# Mutating a nanobody against a Bacteroidota four helix bundle protein

The target is a four helix bundle protein from Bacteroidota, or possibly one domain of it: MRDYKKLEVWNMAVDLSVEVYQATSVFPKSELYGITSQIQRAVISIPSNISEGVGRETEKQFSQYLHFAYGFACELETQLIIANRLEHLSDDSFNSITEKLIHLQKKIFNLNKLLNKQS

The starting nanobody, numbered sequentially along its chain: QVQLQESGGGLVQAGGSLRLSCAASGRTSHLDVYGWFRKAPGKEREFVAAIVTIIDLTYYADSVKGRFAFSRDNAKNTVYLQMNSLKPEDTAVYYCVADDAGFDPEDYGGEDAYWGQGTQVTVSS

Computed backbone of the complex, before any changes:
Amino acid sequence: MRDYKKLEVWNMAVDLSVEVYQATSVFPKSELYGITSQIQRAVISIPSNISEGVGRETEKQFSQYLHFAYGFACELETQLIIANRLEHLSDDSFNSITEKLIHLQKKIFNLNKLLNKQS
Amino acid sequence: QVQLQESGGGLVQAGGSLRLSCAASGRTSHLDVYGWFRKAPGKEREFVAAIVTIIDLTYYADSVKGRFAFSRDNAKNTVYLQMNSLKPEDTAVYYCVADDAGFDPEDYGGEDAYWGQGTQVTVSS
């Protein structure tokens, strides 16, 4: 049985999710059901799609879920840019989180590319 | 940082076998993918094989499928490439590669990839 909990890409996404939840905890309460909830949903979707892809029967299905995870990572990046321009997210937090997010995007993209080489 | 040391290359007659080893040392717990590439004179580097280590997914170039087998020994932080039914066109320098950010088999210039120094494999007819 494949154990997605041992994948570095999944662990990075989980750790990023915790960091993003911590960073959004200081957002104004007026955003609780606005950009805060959207960012939190997007960041959780990254590791959720990775783990679901590992649980699928084929490498093609795994690749489809990695593509979904990559899409949520891009959505999150957009939302973090907006949160920073609204001054909800400090420059230091933004730079730290986006550096990790870009690394994660590259890792997801390259793993997916490797899977597709065998198709 | 990670250091990769290849061994097991040499001269072999066509139809013969060799087993390459790649020992990884340093901070290896974050490596998701190991691979083998090869470089023949006058050719670009060519993907040979890869393994996603935790879930044991293996991938092979069409030119080596069925002849080469990837394996690993996690206790020794070592990956192996068993090369059977060797052909003169398998002659090349073989490089071990590892990546903590994922690697691109078509674009090995990735910033995070670790490369060994290579081991020569020569297959005579």
């Amino acid at each position: 049985m494949r154990d997605y909990k041992k994948l570095e890409v999944w662990n990075m996404a989980v750790d990023l999710s915790v960091e993003v939840y911590q960073a959004t905890s200081v957002f104004p309460k007026s955003e609780l059901y606005g950009i805060t909830s959207q960012i939190q949903r997007a960041v959780i979707s990254i590791p959720s799609n990775i783990s679901e892809g590992v649980g699928r029967e084929t490498e093609k299905q795994f690749s489809q879920y990695l593509h979904f995870a990559y899409g949520f990572a891009c959505e999150l990046e957009t939302q973090l840019i907006i949160a920073n321009r609204l001054e909800h997210l400090s420059d230091d937090s933004f730079n730290s989180i986006t550096e990790k997010l870009i690394h994660l995007q590259k890792k997801i993209f390259n793993l997916n590319k490797l899977l597709n080489k065998q198709s | 940082q990670v250091q990769l040391q290849e061994s097991g290359g040499g001269l072999v007659q066509a139809g013969g076998s060799l087993r390459l080893s790649c020992a990884a040392s340093g901070r290896t717990s974050h490596l998701d993918v190991y691979g083998w590439f090869r470089k023949a004179p006058g050719k670009e580097r060519e993907f040979v094989a890869a393994i996603v280590t935790i879930i044991d997914l293996t991938y092979y170039a069409d030119s080596v499928k069925g002849r080469f087998a990837f394996s690993r020994d996690n206790a020794k932080n070592t990956v192996y490439l068993q090369m059977n039914s060797l052909k003169p066109e398998d002659t090349a320098v073989y490089y071990c590669v590892a990546d903590d950010a994922g690697f691109d088999p078509e674009d090995y210039g990735g910033e995070d990839a670790y490369w060994g120094q290579g081991t020569q494999v020569t297959v005579s007819s």

All structures and binding changes here are computed predictions, not measurements.

## D to E at position 32, A to Y at position 101

For this binder, the two mutations together are predicted to hinder binding. One lengthens an acid in CDR1 and the other adds a ring to CDR3. Neither this candidate nor the starting sequence docks convincingly, so contacts cannot tell us why.

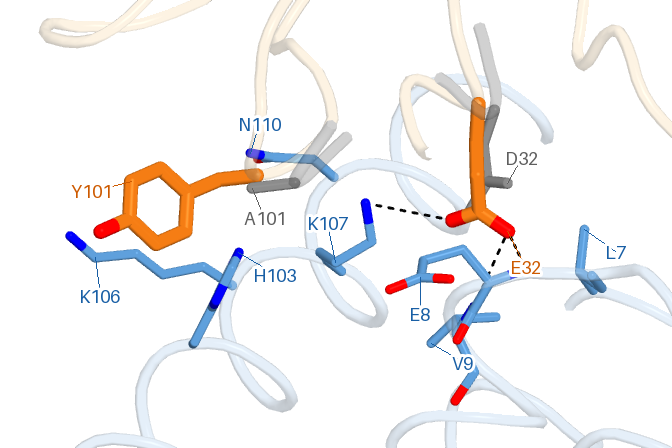
Binder positions 32 (D to E) and 101 (A to Y) near target E8, V9 and K107, with old side chains gray, new ones orange and target residues blue. Here and below, any dashes link polar atoms that lie close in one sampled model; some don't hold up in repeat predictions, and the text doesn't count them.

## D to S at position 32

After this mutation alone, the predicted affinity for the target is lower. Serine removes a negative charge from CDR1, but the binder's placement remains too uncertain to link that to any contact.

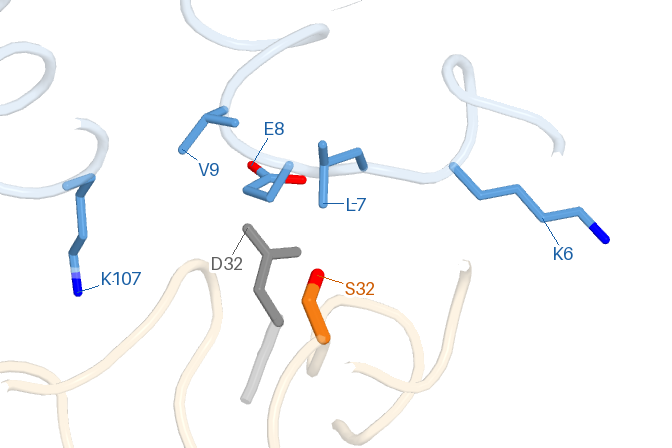
D to S at position 32, with target L7, E8, V9 and K107.

## Y to F at position 59

The F59 variant, modelled with the target, is seemingly no different as a binder. It drops a hydroxyl from CDR2 and still has no reliable binding mode. The starting sequence remains the parent.

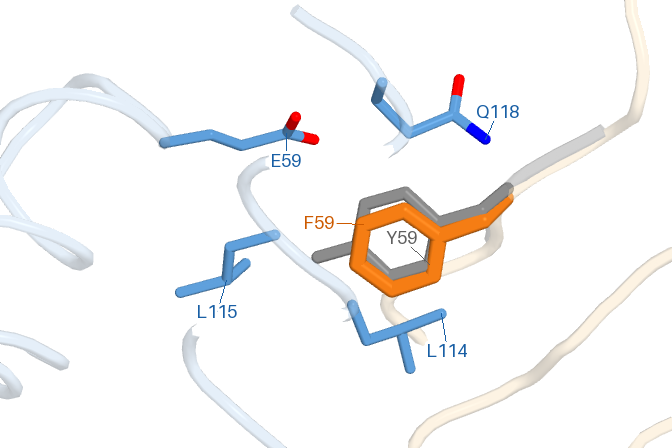
Y to F at position 59, with target E59, L114 and L115.

## L to S at position 57, E to D at position 106

For this binder, the pair is predicted to help binding, and a credible complex emerges. In CDR2, S57 hydrogen-bonds to target E59, which a leucine side chain cannot do. In CDR3, the shorter acid D106 forms a salt bridge with target K113. We cannot divide the credit, and both carry forward in the new parent sequence.

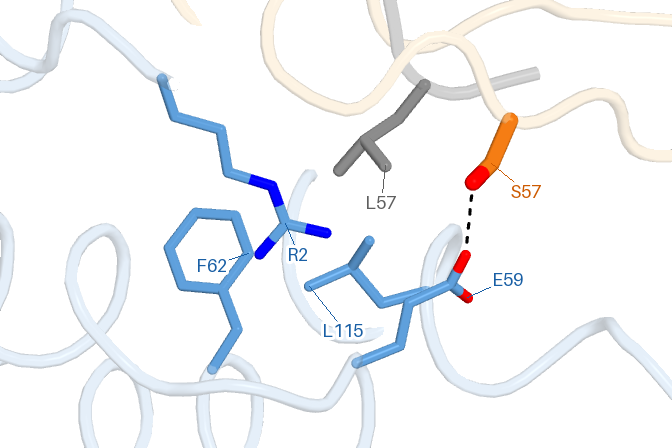
L to S at position 57, with target R2, E59, F62 and L115.

## A to M at position 50

After this CDR2 mutation, the computed affinity is lower. The small A50 sits against target L114, whereas with methionine the model no longer settles on a pose. There may be too little room for a long side chain.

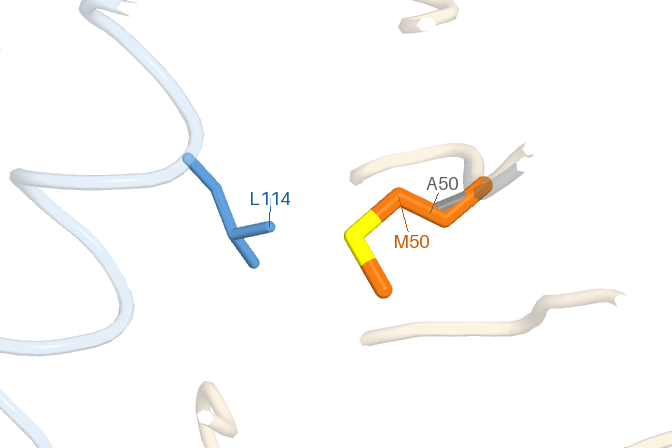
A to M at position 50, beside target L114.

## D to S at position 99

The S99 variant is seemingly unchanged in modelled affinity and is not kept. D99 in CDR3 forms a salt bridge with target K107, while serine finds no lasting partner. Binder D112 now pairs with that lysine, which may compensate.

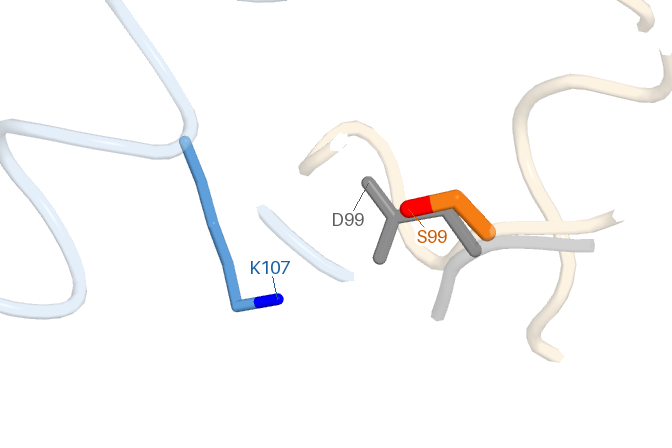
D to S at position 99, beside target K107.

## H to R at position 30, D to S at position 32

For this binder, these CDR1 mutations together are predicted to be binding-neutral. H30 rests against target K6 and E8; R30 makes a salt bridge with E8 and a hydrogen bond to target N11. Meanwhile, serine gives up the hydrogen bonds from D32 to the target backbone at E8 and V9. Gain and loss plausibly cancel, and the parent sequence stands.

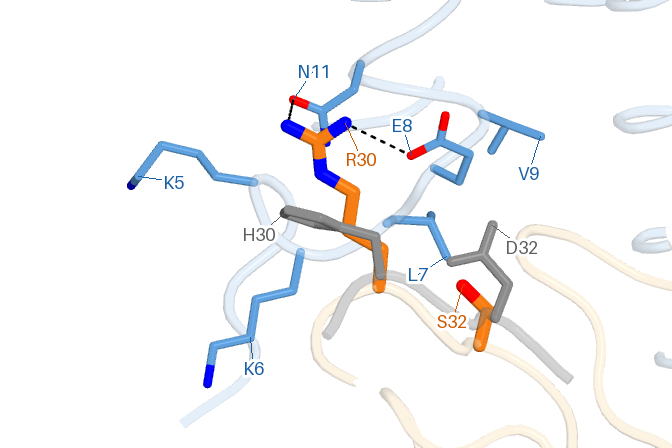
H to R at position 30 and D to S at position 32, with target K6, E8, V9 and N11.

## I to R at position 55

After this CDR2 mutation, the predicted affinity is higher. Isoleucine merely leans against target R2, E59 and F62. Arginine forms a salt bridge with target E59 and hydrogen-bonds to the target backbone at V54, R56 and T58, where a helix gives way to a loop.

Such turns often expose carbonyl oxygens, which suit a guanidinium group. That apparently outweighs the nearby positive charge of target R2 and the loss of hydrogen bonds from binder S57 and Y59 to target E59. R55 joins the parent sequence.

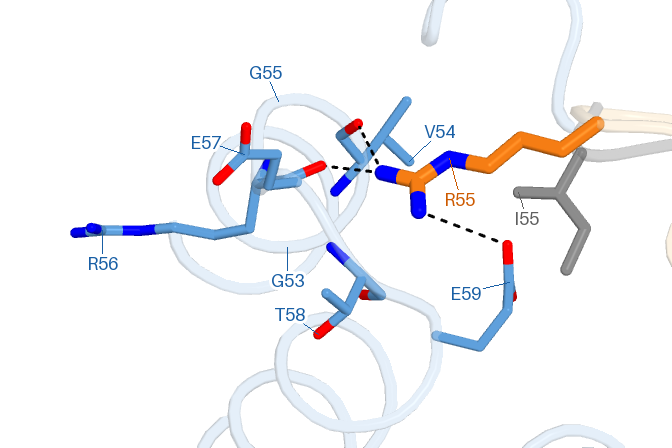
I to R at position 55, with target V54, R56, T58 and E59.

## D to A at position 32, R to S at position 55

The double variant, modelled with the target, is seemingly a much weaker binder. In the parent sequence, D32 bonds to the target backbone at E8 and V9 and pairs with target K107; alanine only grazes target L7. S55 hydrogen-bonds to target E59 but loses the arginine's salt bridge and backbone bonds. Either loss, or both, could explain the drop.

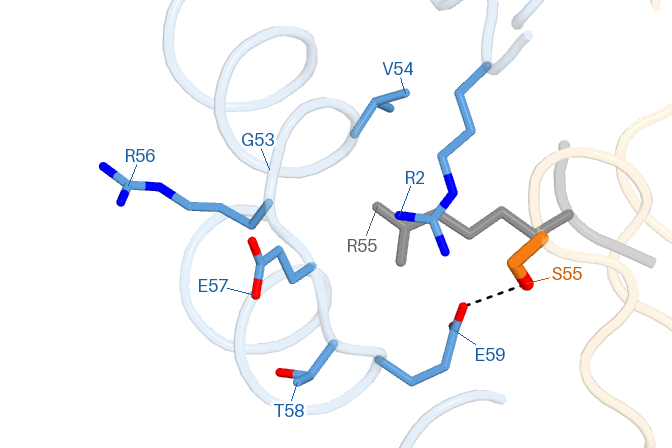
R to S at position 55, with target V54, R56, T58 and E59.

## R to K at position 27

For this binder, the mutation is predicted to be binding-neutral and is not retained. R27 in CDR1 forms a salt bridge with target E8, while lysine, despite the same charge, makes no persistent contact. That bridge therefore looks dispensable.

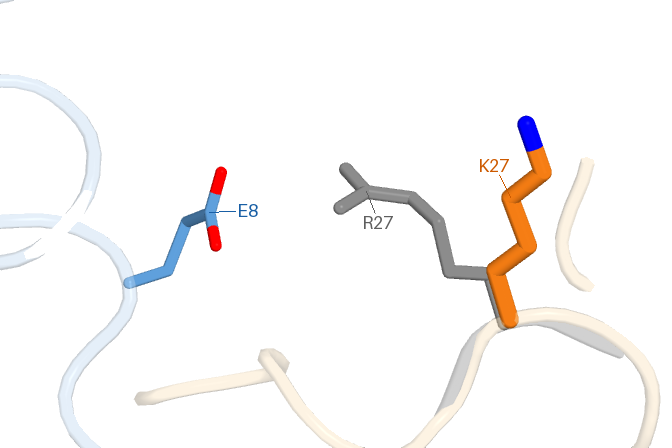
R to K at position 27, beside target E8.

## D to R at position 32

After this charge reversal, the computed affinity is far lower, and the complex can no longer be placed with confidence. Aspartate can accept hydrogen bonds from the backbone amides of target E8 and V9, at the start of a helix. Arginine cannot, and it would probably bring bulk and positive charge close to target K107.

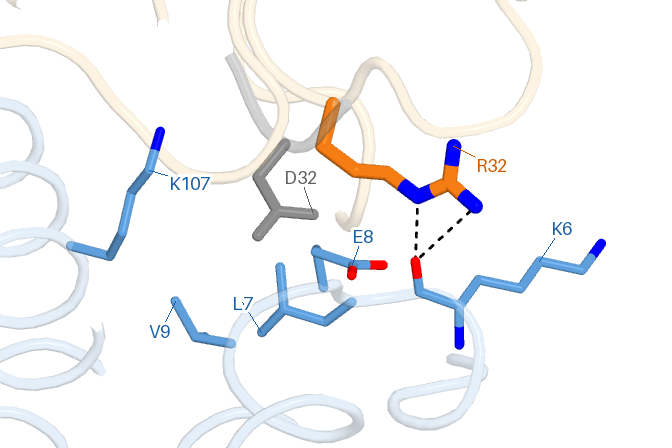
D to R at position 32, with target L7, E8, V9 and K107.

## F to H at position 103

The modelled histidine variant is seemingly a weaker binder. Binder F103 in CDR3 only brushes target N110 and L114, and its more polar replacement only brushes the target's own H103. Those faint contacts explain little. The cost may be indirect, since binder A101 loses its contact with target H103 and its backbone hydrogen bond to target K107, and D32 loses its salt bridge.

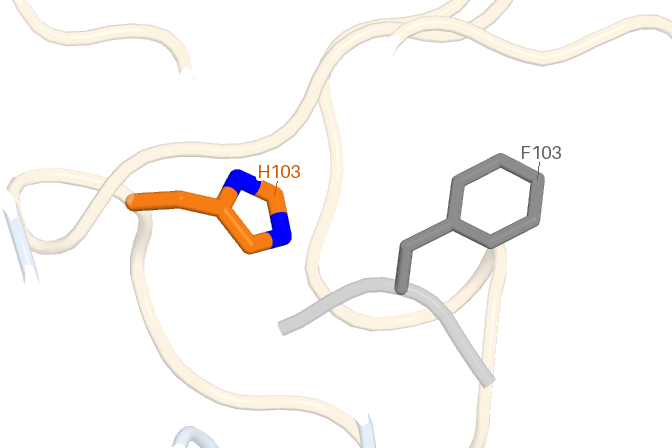
F to H at position 103, with the old binder overlaid on the new pose and no target residue near enough to draw.

## D to W at position 99, A to W at position 101

For this binder, the two CDR3 tryptophans are predicted to hinder binding severely. W99 abandons the salt bridge with target K107 and gains nothing stable. W101 reaches target M12, but without the alanine's contact with target H103 or its backbone bond to K107. Since serine at 99 loses the same bridge harmlessly, I suspect bulk at one or both positions.

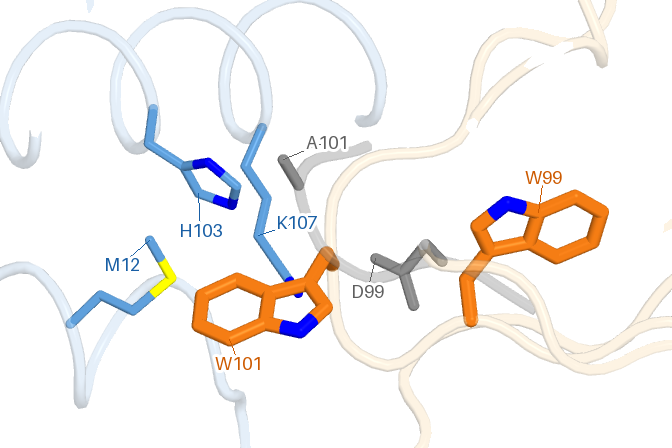
D to W at position 99 and A to W at position 101, with target M12, H103 and K107.

## H to G at position 30, D to S at position 32

After these mutations, the predicted affinity is lower. Glycine loses the hydrogen bond from H30 to target E8, and serine loses the aspartate's bonds to the target backbone and K107. Both now only skim the surface. Unlike the earlier pairing with R30, on an older parent sequence, position 30 offers nothing to offset the serine.

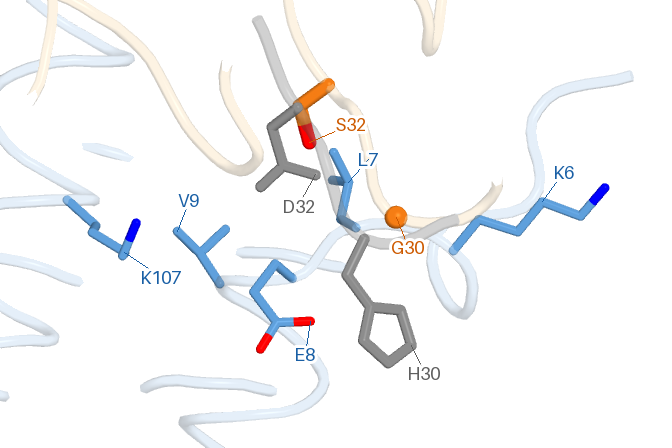
H to G at position 30 and D to S at position 32, with target K6, L7, E8 and V9.

## D to F at position 32, R to I at position 55

This variant, modelled with the target, is seemingly a far weaker binder. F32 lies against target L7 and L111, and I55 against target R2 and F62, but the hydrogen bonds and salt bridges of both old side chains are gone. Hydrophobic contact appears a poor substitute, although the two effects cannot be separated.

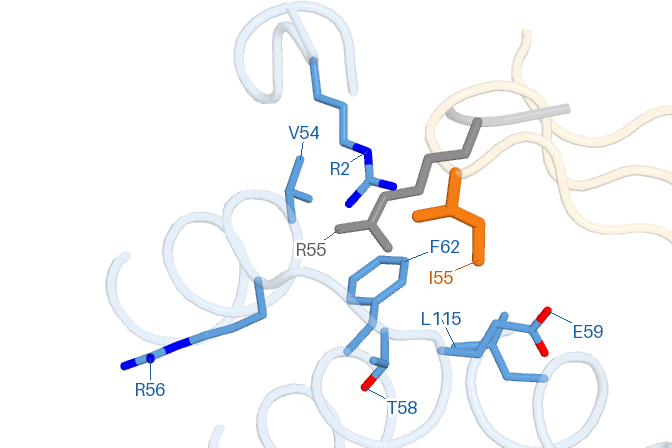
R to I at position 55, with target R2, V54, E59 and F62.

## R to W at position 55, D to E at position 104

For this binder, the combination is predicted to hinder binding. Tryptophan spreads across target R2, E57, T58, E59 and F62 without the arginine's polar bonds. In CDR3, E104 keeps the salt bridge that D104 makes with target K113. Position 55 is thus the likelier cause, though binder D32 and A101 also lose bonds to target K107.

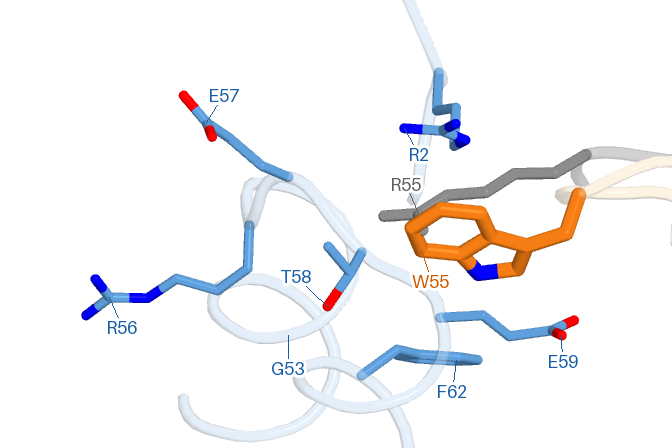
R to W at position 55, with target R2, E57, T58, E59 and F62.

## Y to R at position 59

After this mutation, the computed affinity is higher. Binder Y59 lies against target L114, L115 and K117. Arginine stays against L115 and K117, extends to target S119, and hydrogen-bonds to the backbone of L115 and K117. It probably caps free carbonyls where the last helix ends, which neither tyrosine nor phenylalanine does.

Binder F47 and V52 also gain contact with target L114 and L115, respectively, and S57 regains target E59, while the salt bridges from R27 and D32 disappear. This candidate becomes the parent sequence.

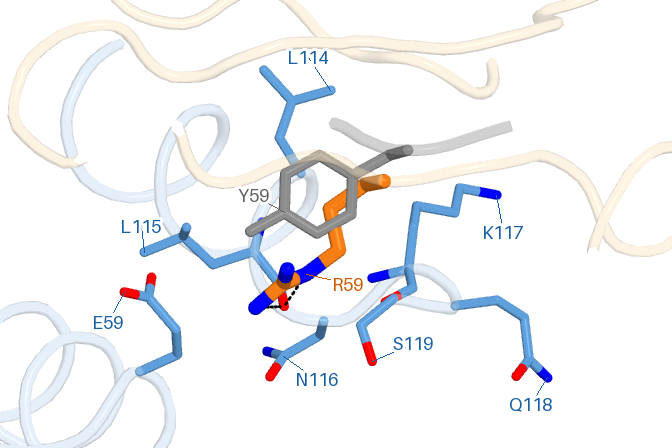
Y to R at position 59, with target L114, L115, K117 and S119.

## F to D at position 103

The modelled aspartate variant is seemingly a weaker binder. F103 now rests against target L114, and aspartate trades that for a salt bridge with target K117. Binder A101 and G102 also lose their contacts with target K107. As with histidine, a more polar residue here may unsettle CDR3.

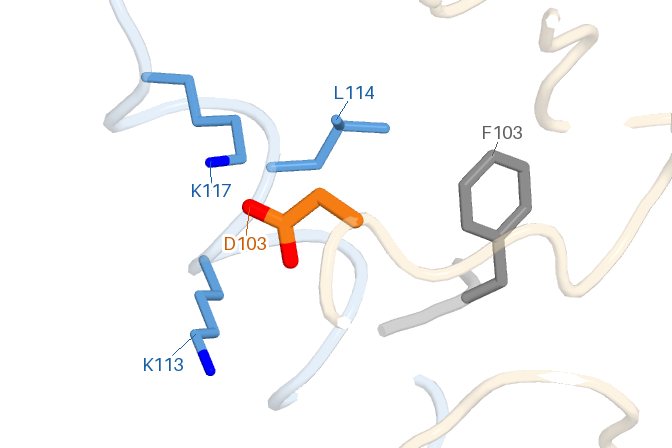
F to D at position 103, with the old binder overlaid on the new pose near target K113, L114 and K117.

## What the target wants from a binder

The best design carries I to R at position 55, L to S at position 57, Y to R at position 59 and E to D at position 106. It is predicted to bind far better than the starting nanobody, through a confidently modelled interface.

Its sequence: QVQLQESGGGLVQAGGSLRLSCAASGRTSHLDVYGWFRKAPGKEREFVAAIVTIRDSTRYADSVKGRFAFSRDNAKNTVYLQMNSLKPEDTAVYYCVADDAGFDPDDYGGEDAYWGQGTQVTVSS

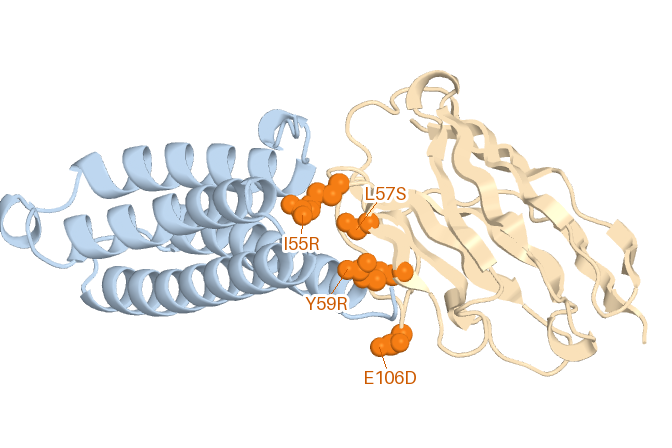
The final complex, with the target pale blue, the binder pale orange and the mutated side chains as orange spheres.

The predictions favor side chains that satisfy the target's exposed backbone at helix ends. Binder D32 serves target E8 and V9, R55 serves the turn after target V54 while pairing with target E59, and R59 serves target L115 and K117. So position 32 prefers a short acid, and positions 55 and 59 prefer arginine.

Binder V33, F47, V52, I54 and F103 supply hydrophobic contact, covering target L7, F62, L111, L114 and L115 between them. Acidic CDR3 residues meet the target's lysines, with D99 and D112 at K107, D104 at K113, and D106 at K113 and K117. The small polar S57 bonds to target E59, though its benefit is never separated from that of D106. Individual salt bridges, such as those from positions 27 and 99, can be lost at little predicted cost.

The predictions argue against a positive charge at binder position 32, a long side chain at 50 and polar replacements for F103. With less certainty, because these mutations come in pairs, they also disfavor large rings at 99 and 101 and hydrophobic replacements for D32 or R55.